Q: What is the target?

A: It is an archaeal ParE toxin, from the type II toxin-antitoxin system parDE.

Q: Here is the target sequence: MTNYKVLVSQTAAKELRVLEKSLQDRIKERLRGLSKDPINSTGRLDVKKLSGTGRNYSRLMVGDYRVIFFVDGMKIKVVRIAKRSDVYSWLD

And here is the starting nanobody, numbered sequentially along its chain: EVQLVESGGGLVQPGGSLRLSCTTSTSSSSIDYFGWYRQAPGKQRELVASIDSGGTPNYADSMKGRFTISRDNARNTVFLEMNNLTTEDTAVYYCNAETSENALFSRFYWGQGTQVTVSS

Computed backbone of the complex, before any changes:
């Protein structure tokens, strides 16, 4: 069933909580899918590695929002949930 | 909500030792894992060591033999003993904690960091 544990940072949890419930539910559903297929081998999720960062971050797209995460062992650690424009300021 | 407070950083000469500590500001949360990460200027934040609730440590390969992680579950405190320090150990050291939740997603937390400077 699920092989990876999903953790959210304090910042990402606050960012998620202020979104509309339908968007919260979509993000949660996509993260559940990611936990079952963290390398996105099926290609069903909109996932891309972010080159040039100080850590091997990836982003998962859900609508206009980007879920920024990294993989640490058997854990998926979500660091931010933000619109595309805001993502540039945090990664630099 | 869990807040982490690091202490024990500072200036030390090569070959010296430091002991870092990190305590939660609240005892209301169960801490599954503590970890220490570090970030030198211009480098990525890297894992130094982690320790689970049962006290089983895990070390990055480059840290084996010099660093020791331990925890005091009664006080929700994690320690990092650093020995035989070199200038390459100069970095900001960050405490990390992961909490258990019965929700879909668990939480993780960072401290503000404590500076360790190794220079003569």
């Amino acid at each position: 069933m699920t092989n990876y544990k999903v953790l959210v940072s304090q910042t990402a949890a606050k960012e998620l909580r202020v979104l509309e419930k339908s968007l919260q539910d979509r993000i949660k559903e996509r993260l559940r899918g990611l936990s079952k297929d963290p390398i996105n081998s099926t290609g069903r999720l909109d996932v891309k590695k972010l080159s040039g960062t100080g850590r091997n971050y990836s982003r998962l797209m859900v609508g206009d929002y980007r879920v920024i995460f990294f993989v640490d062992g058997m854990k998926i650690k979500v660091v931010r949930i933000a619109k595309r424009s805001d993502v540039y300021s945090w990664l630099d | 909500e869990v807040q982490l407070v690091e202490s024990g950083g500072g200036l030390v000469q090569p070959g010296g030792s430091l002991r870092l500590s990190c305590t939660t500001s609240t005892s209301s949360s169960s801490i599954d894992y503590f970890g220490w990460y570090r970030q030198a200027p211009g480098k990525q934040r890297e894992l130094v060591a982690s320790i689970d609730s049962g006290g089983t440590p895990n070390y990055a390969d480059s840290m084996k033999g010099r660093f020791t992680i331990s925890r005091d579950n009664a006080r929700n405190t994690v320690f990092l003993e650093m020995n035989n320090l070199t200038t390459e150990d100069t970095a900001v050291y960050y405490c990390n904690a992961e909490t258990s939740e019965n929700a879909l997603f668990s939480r993780f937390y960072w401290g503000q960091g404590t500076q360790v400077t190794v220079s003569s």

Where is the site?

A: It spans the target's strand from K5 to V8, nearby K75, and helical residues between Q10 and S35. All structures and outcomes here are computed, not measured, and real binding may differ.

Q: The first candidate changes the binder's CDR3 loop: R to F at position 107 and F to I at position 108. Is that a predicted gain, a loss, or neutral?

A: A loss. Neither it nor the starting design docks reliably, so contacts cannot explain why. The start remains the incumbent, the best design so far.

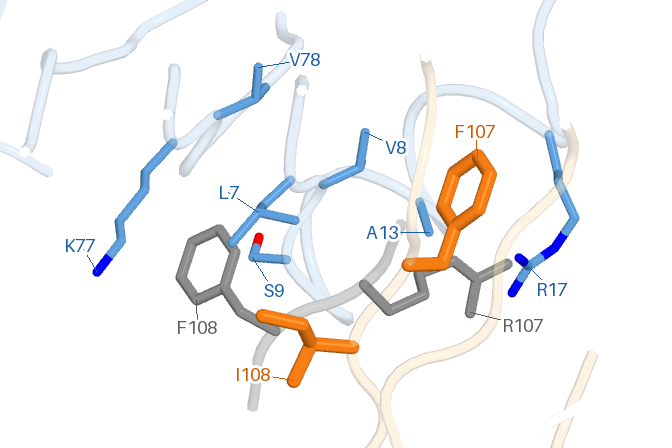
R to F at position 107 and F to I at position 108, old side chains gray and new orange, with target residues including L7, V8 and R17 in blue. Each close-up shows one of several predicted models, with close polar atoms joined by dashes; the text goes by what most predictions agree on, which may be fewer bonds.

Q: Do P to T at position 57, in CDR2, and F to I at position 108 leave binding intact?

A: No, they impair predicted binding, again without a dependable pose. Both losses share I108, but neither isolates it.

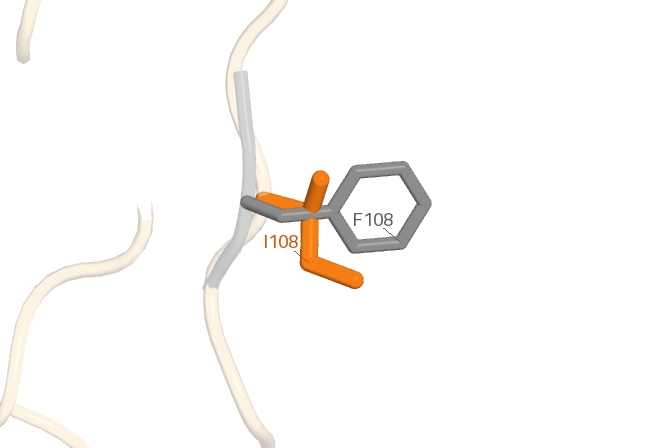
F to I at position 108, with the old binder laid onto the new pose and no target residue close enough to draw.

Q: Rate L to P at position 104, in CDR3: helps, hurts, or neutral?

A: It helps predicted binding and is carried forward. A clear pose emerges, with P104 against the target's K28. Proline restricts the backbone and may hold the loop in a suitable shape.

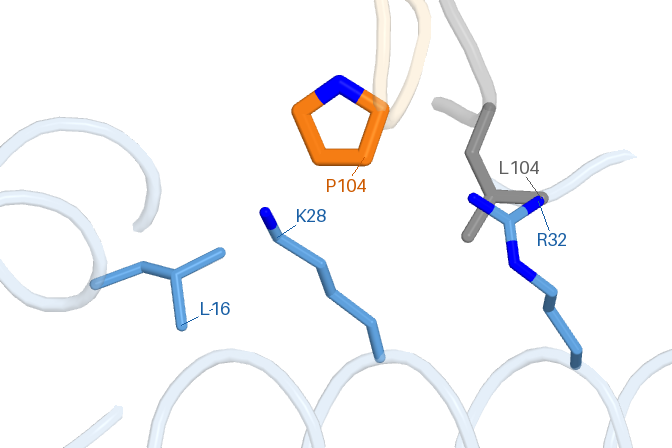
L to P at position 104, with target L16, K28 and R32.

Q: The binder's F105 rests against target V6, V8, K28 and L31. Is the effect of F to I at position 105 on affinity positive, negative, or null?

A: Strongly negative in the prediction, and the pose becomes uncertain. In this version of the loop, the smaller isoleucine probably cannot replace the ring on that largely hydrophobic patch.

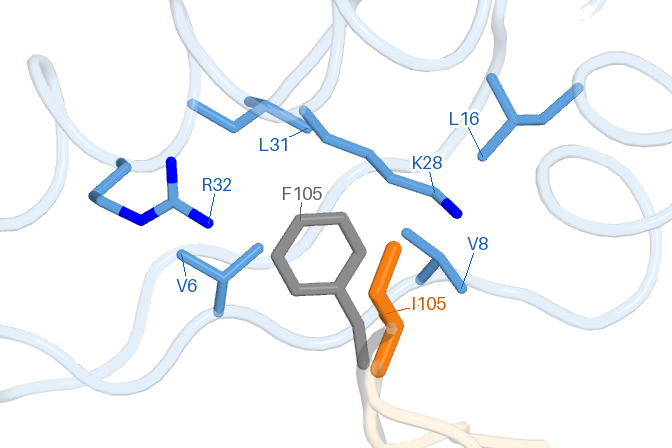
F to I at position 105, with target V6, V8, K28 and L31.

Q: Next come S to M at position 106 and Y to P at position 109. S106 touches target L7 and makes a backbone hydrogen bond with V8, while Y109 touches target Q10. Gain, loss, or neutral?

A: A large predicted loss, with no reliable placement. Methionine may crowd the target strand, or proline may distort the loop.

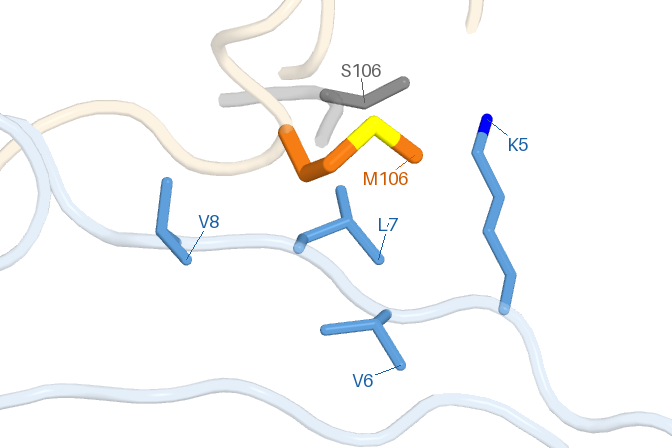
S to M at position 106, overlaid on the incumbent's pose beside target K5 through V8.

Q: Does P to S at position 104, the residue against target K28, leave binding intact?

A: No, predicted binding is badly impaired. Serine, like the original leucine, gives no settled pose, supporting the idea that proline's rigidity matters.

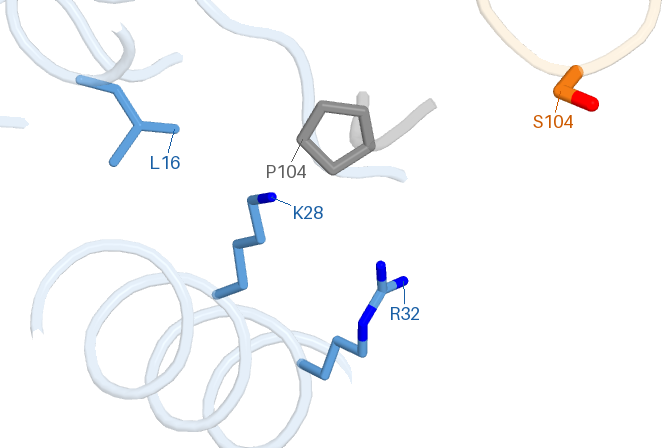
P to S at position 104, overlaid on the incumbent's pose with target L16, K28 and R32.

Q: In CDR3, E98 touches target L7 and forms salt bridges with target K75 and K77. How does E to L at position 98 rate?

A: It hurts predicted binding greatly, and docking becomes unreliable. Leucine offers hydrophobic contact, but those lysines probably favor a negative charge nearby.

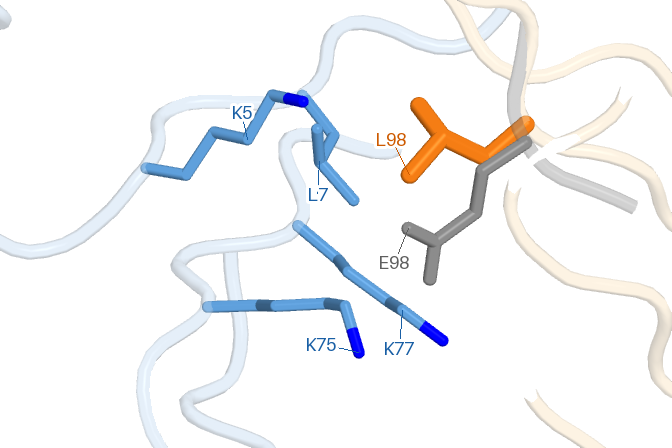
E to L at position 98, with target L7, K75 and K77.

Q: Take E to M at position 98, S to E at position 100 and P to W at position 104. E98 pairs with those lysines, S100 has no steady partner, and P104 meets target K28. Positive, negative, or null?

A: Strongly negative for predicted affinity, with no clear pose. Losing either the charge at 98 or the proline might suffice, given the single changes.

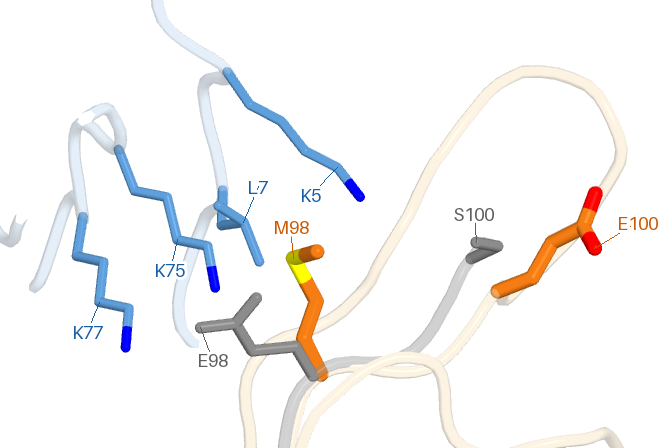
E to M at position 98 and S to E at position 100, overlaid on the incumbent's pose with target L7, K75 and K77.

Q: Now consider N to D at position 102, F to I at position 105, R to F at position 107 and F to Q at position 108. N102 has no steady contact, and F105 covers the hydrophobic patch. R107 touches target V8 and A13, near the like-charged R17. F108 contacts target L7 through S9, K77 and V78. Gain, loss, or neutral?

A: A predicted gain, and all four are kept. D102 forms a salt bridge with target K28, I105 touches target K28 and L31, and F107 lies against target V8, A13 and L16. Q108 retains contact with target L7 and a backbone bond to V8.

The pose shifts: P104 and S106 gain backbone bonds to target V6, and P104 reaches target R32. The binder's D32, Y33 and Y37 lose contacts. Better charge matching and strand pairing may explain the gain, though no change is isolated. Notably, I105 is tolerated in this new setting.

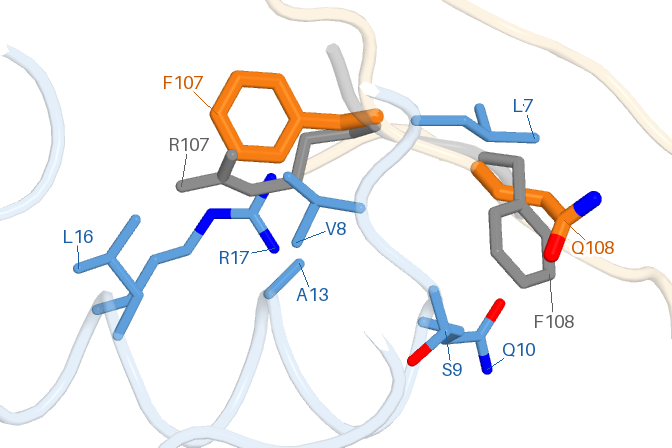
R to F at position 107 and F to Q at position 108, with the old binder laid onto the new pose beside target L7, V8, A13, L16 and R17.

Q: The next candidate has D to N at position 32, Y to L at position 33, S to A at position 106 and F to S at position 107. In CDR1, D32 grazes target K5 and Y33 has no steady partner. S106 bonds to the target strand, and F107 covers target V8, A13 and L16. Does binding survive?

A: Predicted binding falls sharply, leaving no trustworthy pose. Losing the hydrophobic ring is a plausible cause, though the other changes may contribute.

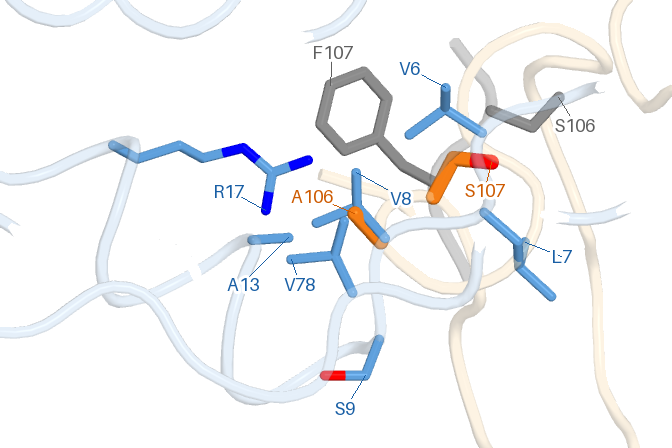
S to A at position 106 and F to S at position 107, overlaid on the incumbent's pose with target V6, V8 and A13.

Q: Rate T to V at position 99 with Y to W at position 109. T99 makes no steady contact, and Y109 hydrogen-bonds to target R17.

A: The pair helps predicted binding and joins the incumbent. V99 has no regular partner, but W109 lies against target Q10, A13 and K14, where its broad ring may suit the helix. Q108 adds a backbone bond to target Q10, and I105 trades target L31 for V6.

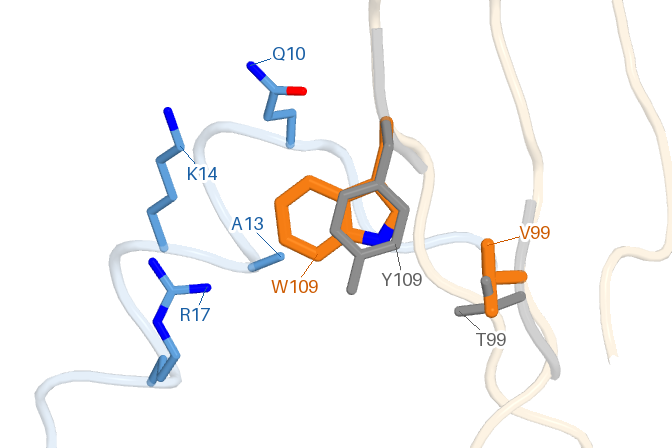
T to V at position 99 and Y to W at position 109, with target Q10, A13, K14 and R17.

Q: What about E to D at position 98, D to S at position 102 and I to Y at position 105? The acids pair with target K75 and K28 respectively, and I105 touches target V6 and K28. Positive, negative, or null?

A: Strongly negative for modelled affinity, with no dependable docking. Serine removes a charge and tyrosine may crowd the site, but their effects cannot be separated.

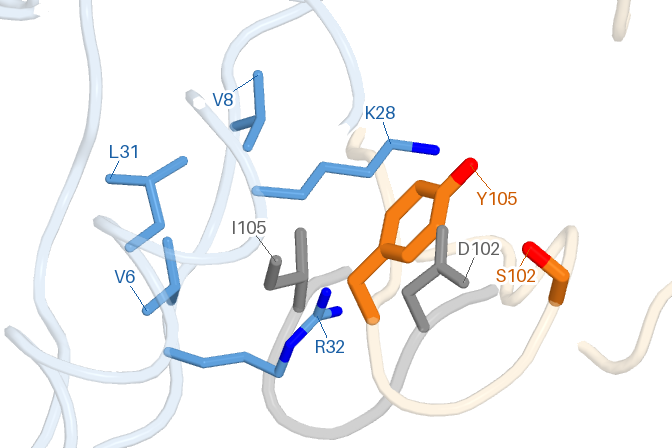
D to S at position 102 and I to Y at position 105, overlaid on the incumbent's pose with target V6, K28 and R32.

Q: The binder's A103 only brushes target R32. Is A to P at position 103 a gain, a loss, or neutral?

A: About neutral in the prediction, so the incumbent stays. P103 likewise skims R32. Salt bridges appear from binder E1 to target K14 and from binder D102 to target R32, without evident benefit.

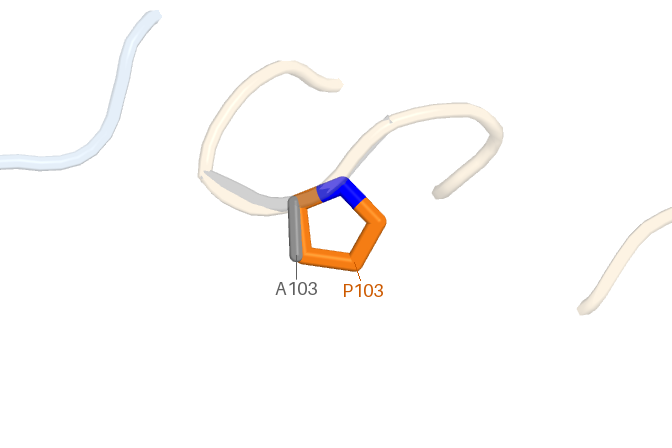
A to P at position 103, with no target residue near enough to draw.

Q: Does F to L at position 107, against target V8, A13 and L16, leave binding intact?

A: No, it severely impairs predicted binding, and the pose is unresolved. Leucine is hydrophobic too, so the ring's size or flat shape probably matters.

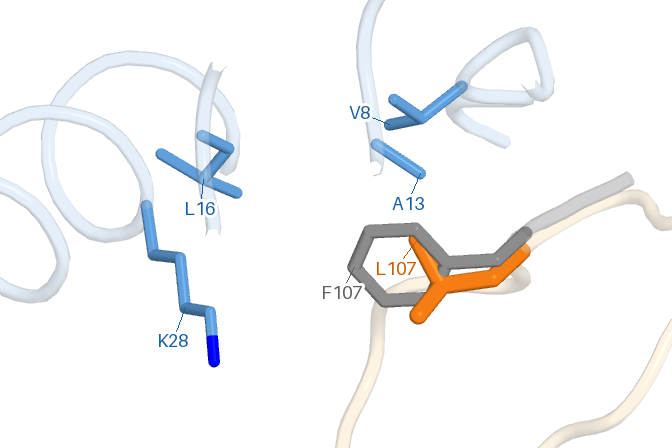
F to L at position 107, overlaid on the incumbent's pose with target V8, A13 and L16.

Q: Rate Y to L at position 33, D to L at position 102 and F to V at position 107. Y33 lacks a steady contact, D102 pairs with target K28, and F107 covers the patch just described.

A: They hurt predicted binding greatly, and no firm pose remains. Removing both a salt bridge and the ring is the likely reason.

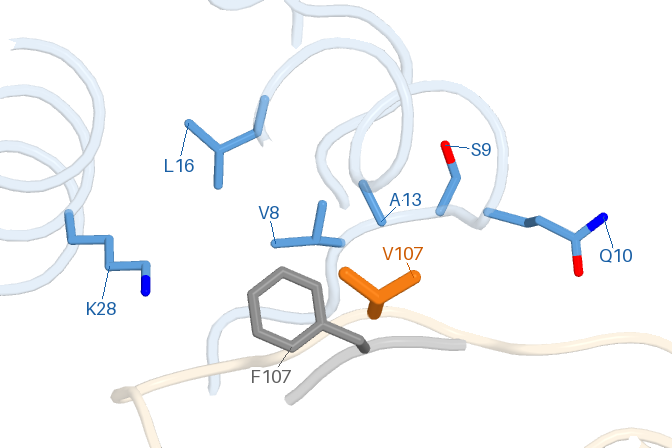
F to V at position 107, overlaid on the incumbent's pose with target V8, A13 and L16.

Q: Next are D to N at position 102, S to F at position 106 and Q to L at position 108. D102 pairs with target K28, while the other two make backbone bonds to target V6, V8 and Q10. Positive, negative, or null?

A: Strongly negative for computed affinity, with uncertain placement. Backbone bonds need no particular side chain, but a bulky one at 106 may keep the strands apart. The lost charge could also matter.

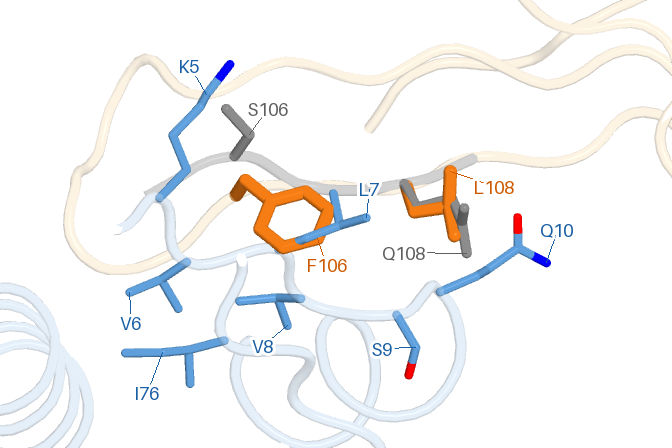
S to F at position 106 and Q to L at position 108, overlaid on the incumbent's pose with target K5 through Q10.

Q: Label E to M at position 98 with S to G at position 106 as gain, loss, or neutral. E98 meets target L7 and K75, and S106 bonds to target V6 and V8.

A: A large predicted loss, although it still docks. G106 keeps both backbone bonds, and M98 touches target L7 without the salt bridge. I105 regains target L31, while Q108 loses target L7 and binder E1 loses target R17. The missing charge or glycine's flexibility may be responsible.

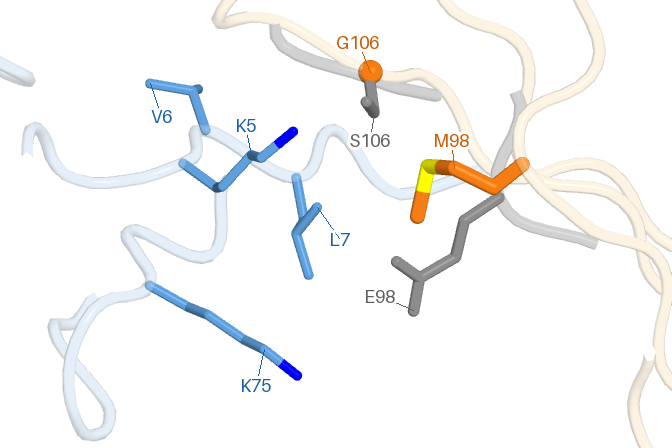
E to M at position 98 and S to G at position 106, with target V6, L7 and K75.

Q: Do S to T at position 106, along the target strand, and F to N at position 107, against target V8, A13 and L16, leave binding intact?

A: No, predicted binding is far weaker. T106 keeps the backbone bonds and touches target K5 and L7, but N107 only grazes target V8 and A13. The pose shifts, and E98 loses its bridge to target K75. The missing ring is again a likely cause.

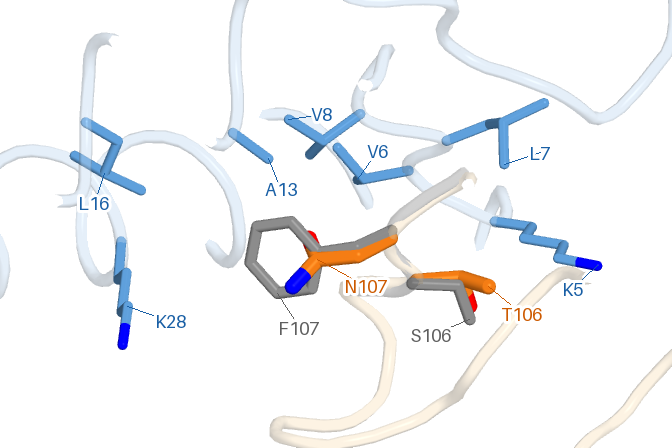
S to T at position 106 and F to N at position 107, with target K5 through V8, A13 and L16.

Q: Rate S to F at position 29, E to D at position 98 and A to P at position 103. S29, in CDR1, has no steady contact, E98 meets target L7 and K75, and A103 brushes target R32.

A: They help predicted binding and are kept. Neither F29 nor P103 holds a steady contact, and D98 touches target L7 without bridging to K75. D102 gains a salt bridge to target R32, but that also appears with P103 alone, so the contacts do not explain the improvement.

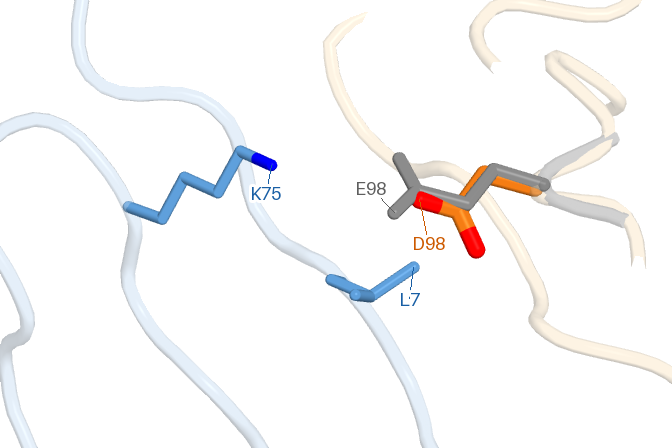
E to D at position 98, with target L7 and K75.

Q: Which design is best overall?

A: That last candidate, with a confidently modelled interface and far better predicted binding than the start. Its sequence is: EVQLVESGGGLVQPGGSLRLSCTTSTSSFSIDYFGWYRQAPGKQRELVASIDSGGTPNYADSMKGRFTISRDNARNTVFLEMNNLTTEDTAVYYCNADVSEDPPISFQWWGQGTQVTVSS

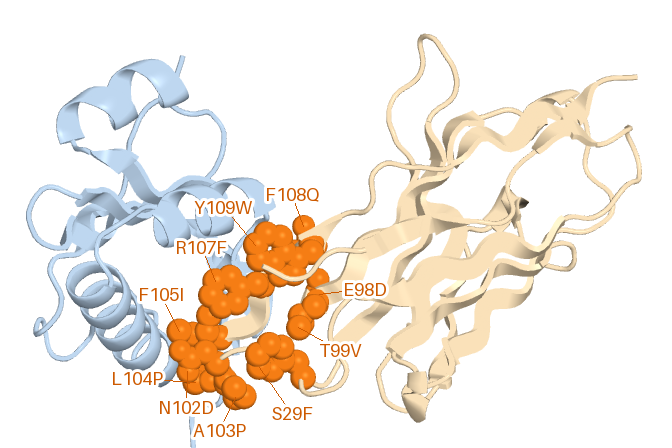
The whole final complex, target pale blue and binder pale orange, with side chains that differ from the start as orange spheres.

Q: What does this target want from a binder?

A: The predictions favor a CDR3 that pairs with the target strand, with backbone bonds from binder positions 104, 106 and 108 to target V6, V8 and Q10. Proline suits 104, serine 106 and glutamine 108. Hydrophobic packing comes from I105, in the right surroundings, and from F107 against target V8, A13 and L16. W109 covers the adjoining helix, and framework W110 also meets target Q10.

They also favor acids near the target's basic residues: D102 by target K28 and R32, E101 by target R17, and an acid at 98, even without a steady salt bridge. They argue against replacing P104 or F107 and against removing the charge at 98. Replacing S106 or D102 also looks risky, though that evidence comes only from combined changes.